A leucine on the surface of our target lay right where two helices of a 91-residue minibinder came to rest. That target was coenzyme PQQ synthesis protein D, or PqqD, from Stella. Every structure and binding effect here was computed, and none was measured.

The target's sequence: MYLSDDTRLVARGNPIVHETLDGEAVIINLKSGTYYSLQGVGAVLWQQIVDSTTVAELRRRIADEAALPADTAAAAIDTFVAGLLGEDLALADPVPAGKPAPSTQLPADLTQLLTLQSFTDVQELLALDPVHDVDEVGWPVKAADLPDPATKA

The starting binder: SSIDRLKQAIKDFKEWMKEQKKKGYIDREELRDILLEIRNLFFEARRDNKDSKAGMKEIGEIYPEYRPDFISAIKEYIHFKRKRKREEAAQ

The predicted pose of the binder on its target:
Amino acid sequence: MYLSDDTRLVARGNPIVHETLDGEAVIINLKSGTYYSLQGVGAVLWQQIVDSTTVAELRRRIADEAALPADTAAAAIDTFVAGLLGEDLALADPVPAGKPAPSTQLPADLTQLLTLQSFTDVQELLALDPVHDVDEVGWPVKAADLPDPATKA
Amino acid sequence: SSIDRLKQAIKDFKEWMKEQKKKGYIDREELRDILLEIRNLFFEARRDNKDSKAGMKEIGEIYPEYRPDFISAIKEYIHFKRKRKREEAAQ
Repeated sequence: MYLSDDTRLVARGNPIVHETLDGEAVIINLKSGTYYSLQGVGAVLWQQIVDSTTVAELRRRIADEAALPADTAAAAIDTFVAGLLGEDLALADPVPAGKPAPSTQLPADLTQLLTLQSFTDVQELLALDPVHDVDEVGWPVKAADLPDPATKA
Repeated sequence: SSIDRLKQAIKDFKEWMKEQKKKGYIDREELRDILLEIRNLFFEARRDNKDSKAGMKEIGEIYPEYRPDFISAIKEYIHFKRKRKREEAAQ
């Protein structure tokens, strides 16, 4: 079994930032410049992980929310969590070994809600987060290494 | 002060965002320029106040309030970009 029921999950801290806005979980990896989105039940499951949860609690939640058989819910959570771990957005204790079995038994709309949507075309904008600059430059800072808003040739 | 300029720029950004939401469009270059200005003001405020406990505390209180606004603006930019793409595909 890829994930045991007792496995604990938490959202990763820096360089991961996240905010839930209007029912959408927005998750950003400031190091990679990747913007992720989860909606609907995917955002609900993410918030549980932000609040620290177990795999058992996630499996129960999706089974109830989507009226799924227990084995279908377990496979859905395994795939969902593997996606988060594969993108370094969450931490698992213990760390799972291997990879989840493919899950093909979900309605298409539920599969979409449980799949991270990712965007890399806003990396330039994400790089403008002030925390990102402090982390990249470190302490102490050389003047020649500082970014300039109006860098000109 | 550099902290005062930072606070004003964030306030102006929030008002600008309200106007962009009303018109349903966010210009990428305008957004980039505003975010860049605020990033530079954070940097200036930190540099000017590196030896000030009160100044660094104040800056540390500003950033957590700014971050949701930063994320929201990028979210709204993506939202309007996707909406426009769907409208073009539907003709």

That leucine was the target's L128, part of a largely nonpolar stretch with L125, L126 and P130. The binder's second and third helices lay along it, and the third also reached the target's strands around E19, V26 and I28. Each candidate made one or more swaps in the running best, initially the starting binder.

We began with R39→V, under which predicted affinity moved sharply downward. On the binder's second helix, arginine had leaned against target L128 and formed a salt bridge with D133. With valine, the binder could not be placed reliably. Perhaps a short, branched side chain suited neither the helix nor the distance to the target.

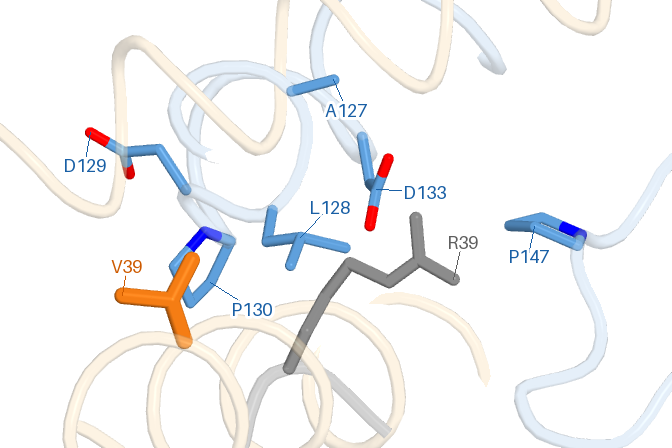
R39→V laid onto the earlier pose near target L128, P130 and D133, with the old side chain gray, the new one orange and target residues blue. Here and below, any dashes link polar atoms that lie close in one sampled model; some don't hold up in repeat predictions, and the text doesn't count them.

The computed outcome of R32→K + R67→D was a loss of binding. Lysine kept the salt bridge to target E124 but gave up arginine's packing against E124 and L125. On the third helix, aspartate lost the contact with target V17. The binder also sat differently, so neither swap could be blamed alone.

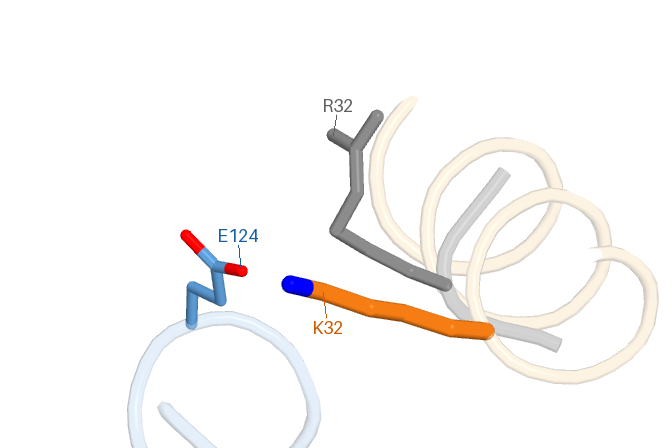
R32→K beside target E124, with the old binder laid onto the new pose.

Here was the call for F70→R: predicted binding was far down. This third-helix ring had rested against target L126, L128 and D129, and the variant had no dependable placement. Burying a charge among those leucines was probably costly, even with an aspartate nearby.

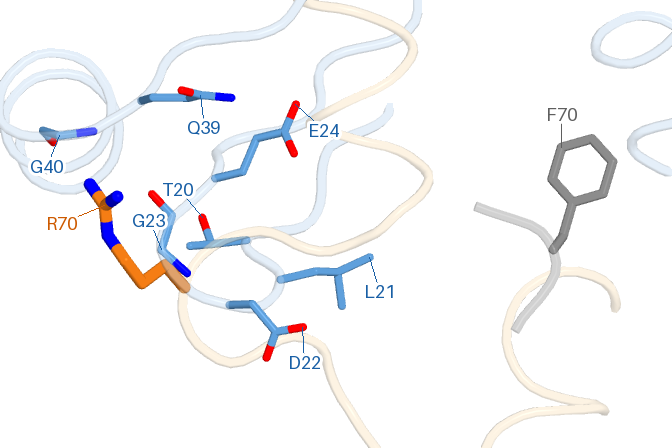
F70→R laid onto the earlier pose, with target L21, D22 and E24 among the residues drawn.

Predicted affinity for the Y66→M candidate went down. Tyrosine, on the third helix, had covered target P130, whereas methionine found no lasting partner. Binder R39 also lost its bridge to target D133, and binder F70 its contact with target L128. Aromatic rings stack well on proline, and this one may have steadied its neighbours.

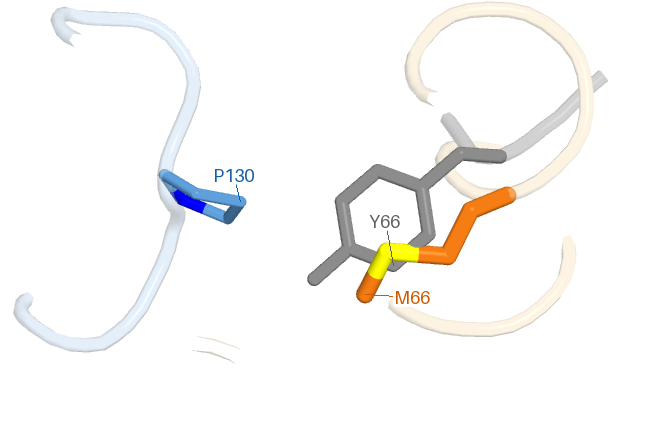
Y66→M beside target P130.

Under I71→A, modelled affinity moved upward, giving us a new running best. Isoleucine had joined the third helix to target E19, V26 and I28, while alanine met target P149 in a shifted pose. Binder R67 left target V17 for a hydrogen bond to N14 and a salt bridge with D129. The gain may have come from that resettling more than from alanine's own contact.

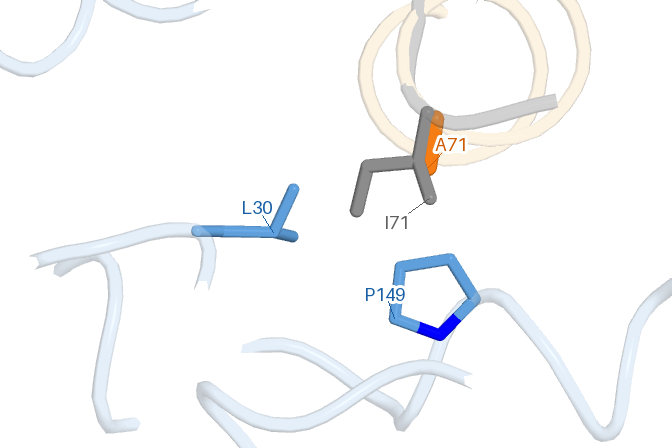
I71→A near target L30 and P149, with the old binder laid onto the new pose.

The predicted outcome of Y63→V + R67→M was a large loss of binding. Tyrosine had hydrogen-bonded to target D129 and lain against P130, W139 and L146, but valine kept only W139. Methionine traded arginine's polar links for contact with target V17, and the binder shifted. Removing both third-helix bonds to target D129 plausibly hurt, though the swaps' shares could not be separated.

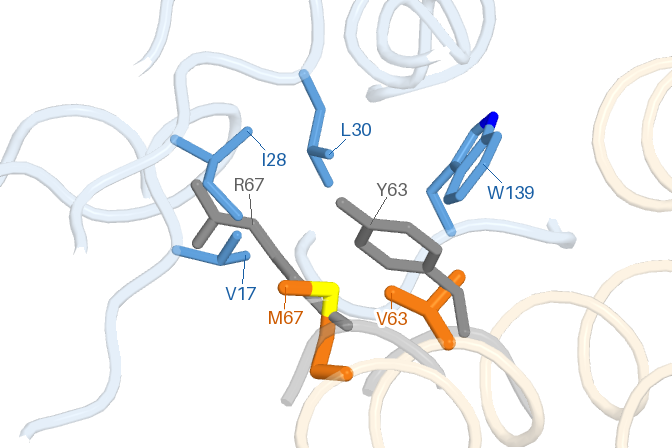
Y63→V + R67→M near target V17, I28, L30 and W139, with the old binder laid onto the new pose.

For K75→F + E76→H, the call was that predicted binding was up, and both swaps joined the running best. Lysine had touched only target I28, whereas phenylalanine spread across V17, H18, E19, V26 and I28. Next door on the third helix, histidine met target L21 and replaced a negative charge close to target E19. Fuller coverage of the strands, less repulsion or both could explain the gain.

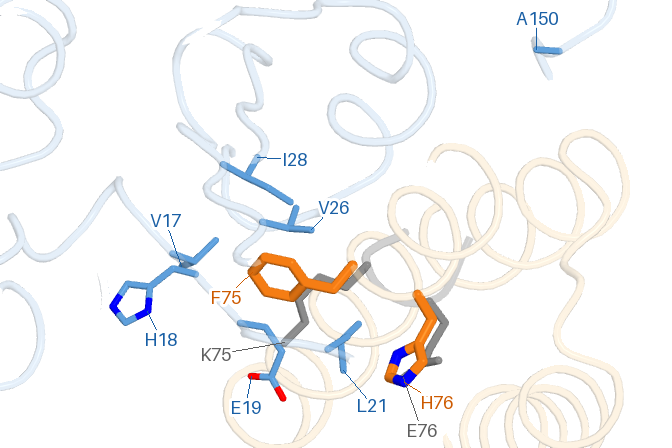
K75→F + E76→H with target V17, H18, E19, L21, V26 and I28.

Predicted affinity for the A71→I candidate went up, making it the running best and undoing the earlier swap. By now alanine had no stable partner. Isoleucine only grazed target V17 and L30, while binder R82 gained contact with target S37. Those contacts hardly explained the gain, but the reversal suggested that this position's preference depended on its neighbours.

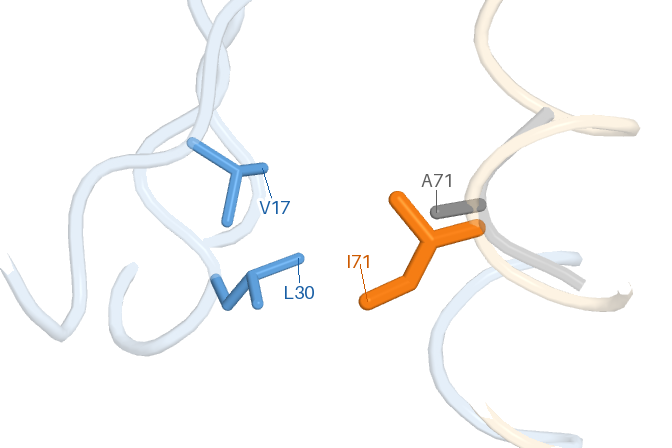
A71→I near target V17 and L30.

Under R46→H + K81→H, computed affinity did not really move, so neither swap was kept. On the second helix, binder position 46 exchanged target W139 for P147. On the third, lysine's hydrogen bond to target Y35 and salt bridge with D121 gave way to a hydrogen bond with D121. Binder R82 also lost its links to target E24 and S37, suggesting that these polar contacts were dispensable.

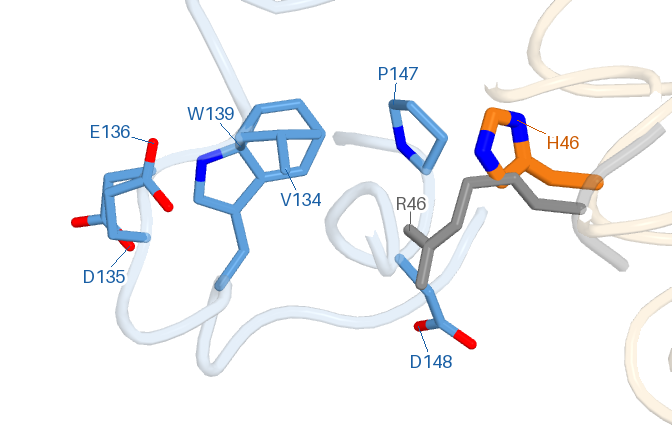
R46→H near target W139 and P147.

The expected outcome of L36→A + G60→A was no real change in binding, and the running best stood. Alanine at binder position 36 still reached target L128, so leucine's bulk seemed unnecessary there. Binder position 60 lost only a glancing touch on target W139.

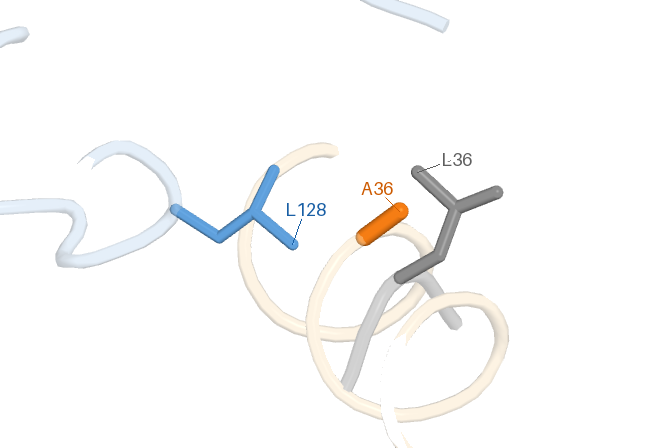
L36→A beside target L128.

Here was the call for R67→Y: modelled binding was flat, and the swap was left behind. Arginine had formed a salt bridge with target D129, and tyrosine lay against that same residue. Packing apparently could stand in for charge here.

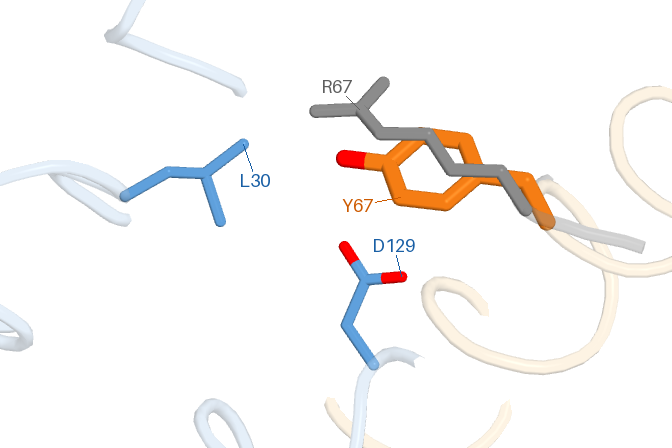
R67→Y near target L30 and D129.

Predicted affinity for the Y66→K candidate went down. Lysine lost the ring's contact with target P130, and new contacts elsewhere, including a bridge from binder K83 to target D22, did not make up for it. As with methionine, a flexible chain seemed a poor substitute for a flat ring.

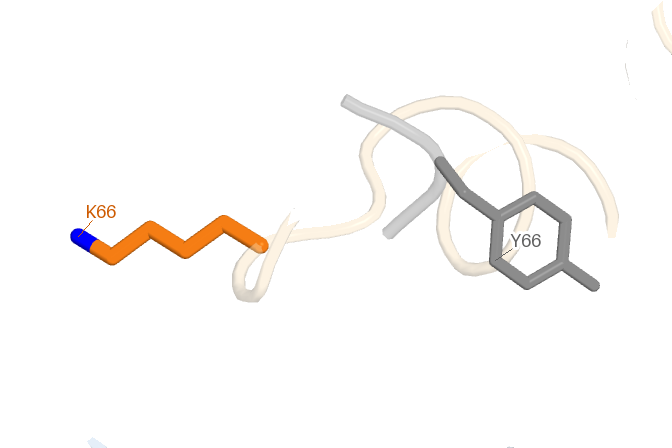
Y66→K with the old binder laid onto the new pose and no target residue near enough to draw.

Under L35→F, predicted affinity held about level, and leucine stayed. From the second helix, phenylalanine kept the contact with target L128 and added L125. Other binder residues already covered that leucine, which may be why the extra reach bought nothing.

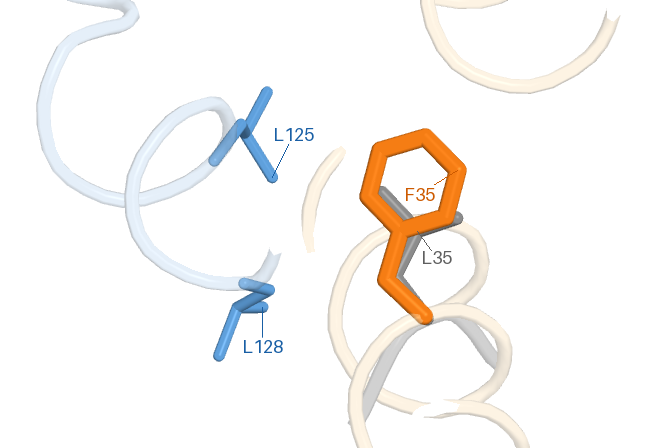
L35→F beside target L125 and L128.

The computed outcome of F75→Y was a loss of binding. Tyrosine retained phenylalanine's packing and added hydrogen bonds to the target backbone at V17, H18 and E19, while binder H79 lost its hydrogen bond to target E24. The contacts alone did not explain the drop. Possibly, stripping water from the hydroxyl cost more than the new bonds repaid.

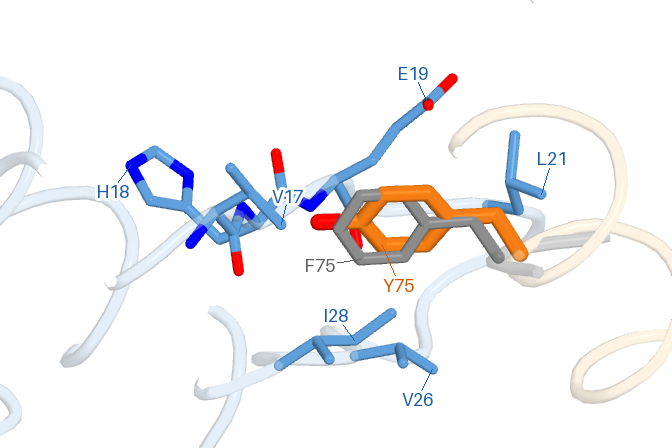
F75→Y with target V17, H18, E19, V26 and I28.

For L36→F + R39→E, the call was that predicted binding was flat, and neither was carried forward. Phenylalanine met target L128, as leucine had. Glutamate preserved arginine's packing against target L128 and P130, but put a negative charge beside D133 in place of the salt bridge. Unless phenylalanine masked a penalty, reach seemed to matter more than charge at binder position 39.

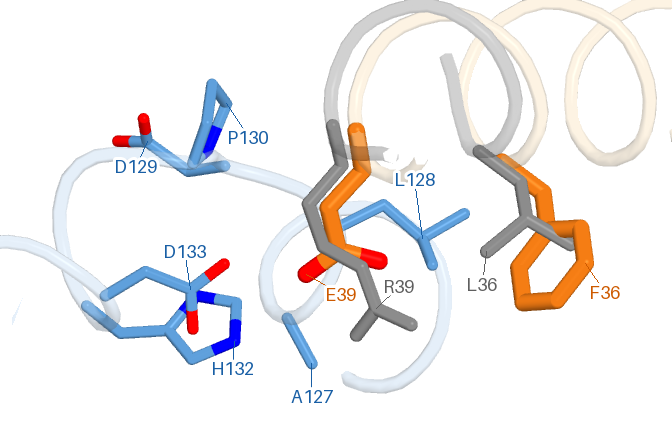
L36→F + R39→E near target L128, P130 and D133.

Predicted affinity for the R39→Q + H76→R candidate stayed about the same, leaving the running best unchanged. Glutamine gave up target D133 and P130, but still touched L128 and hydrogen-bonded to the backbone of A127. Arginine rested on target L21, as histidine had. Keeping both leucines covered may have been enough.

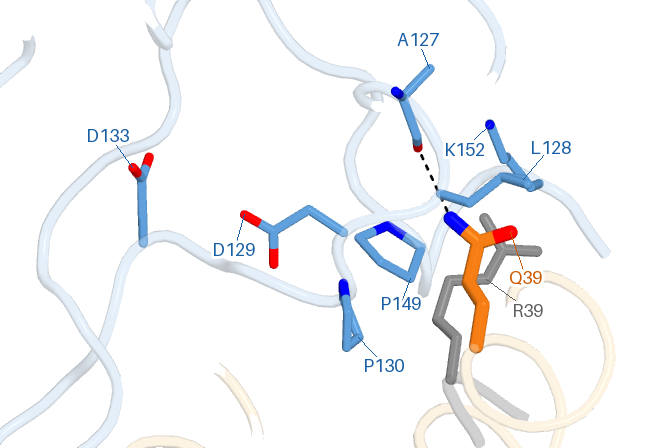
R39→Q near target A127, L128, P130 and D133.

The overall best was therefore the candidate that restored I71. It differed from the starting binder only by K75→F + E76→H, yet its predicted binding was far better, and its interface was modelled with confidence.

Its sequence: SSIDRLKQAIKDFKEWMKEQKKKGYIDREELRDILLEIRNLFFEARRDNKDSKAGMKEIGEIYPEYRPDFISAIFHYIHFKRKRKREEAAQ

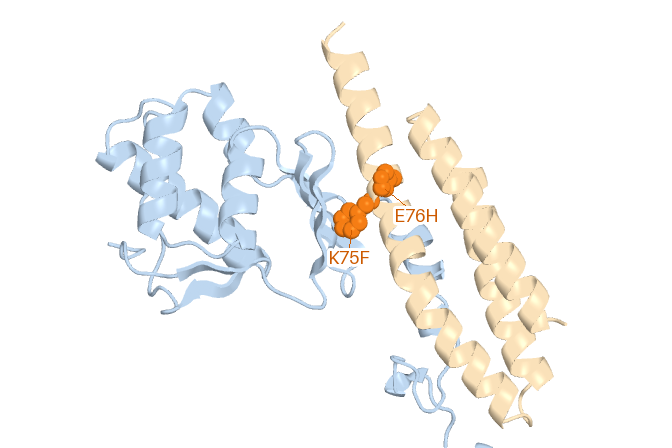
The whole final complex, with the target pale blue, the binder pale orange and the side chains from K75→F + E76→H as orange spheres.

So what did this target want? Along its stretch from L126 to P130, the predictions favored aromatic rings from the binder: F70 against the leucines, Y66 on the proline and probably Y63 at the aspartate, though Y63 was never changed alone. Over the target's strands, they favored binder F75 together with H76, with isoleucine preferred to alanine at 71 once that pair was present. Binder position 39 seemed to need a side chain long enough to reach target L128, with its charge mattering less.

Binder positions 35, 36, 46, 60, 67, 76 and 81 each tolerated an alternative, mostly within paired swaps. What the predictions disfavored in the binder was arginine at 70, valine at 39, flexible chains at 66, a hydroxyl on the ring at 75, the pair R32→K + R67→D, and giving up both polar links to target D129 at once.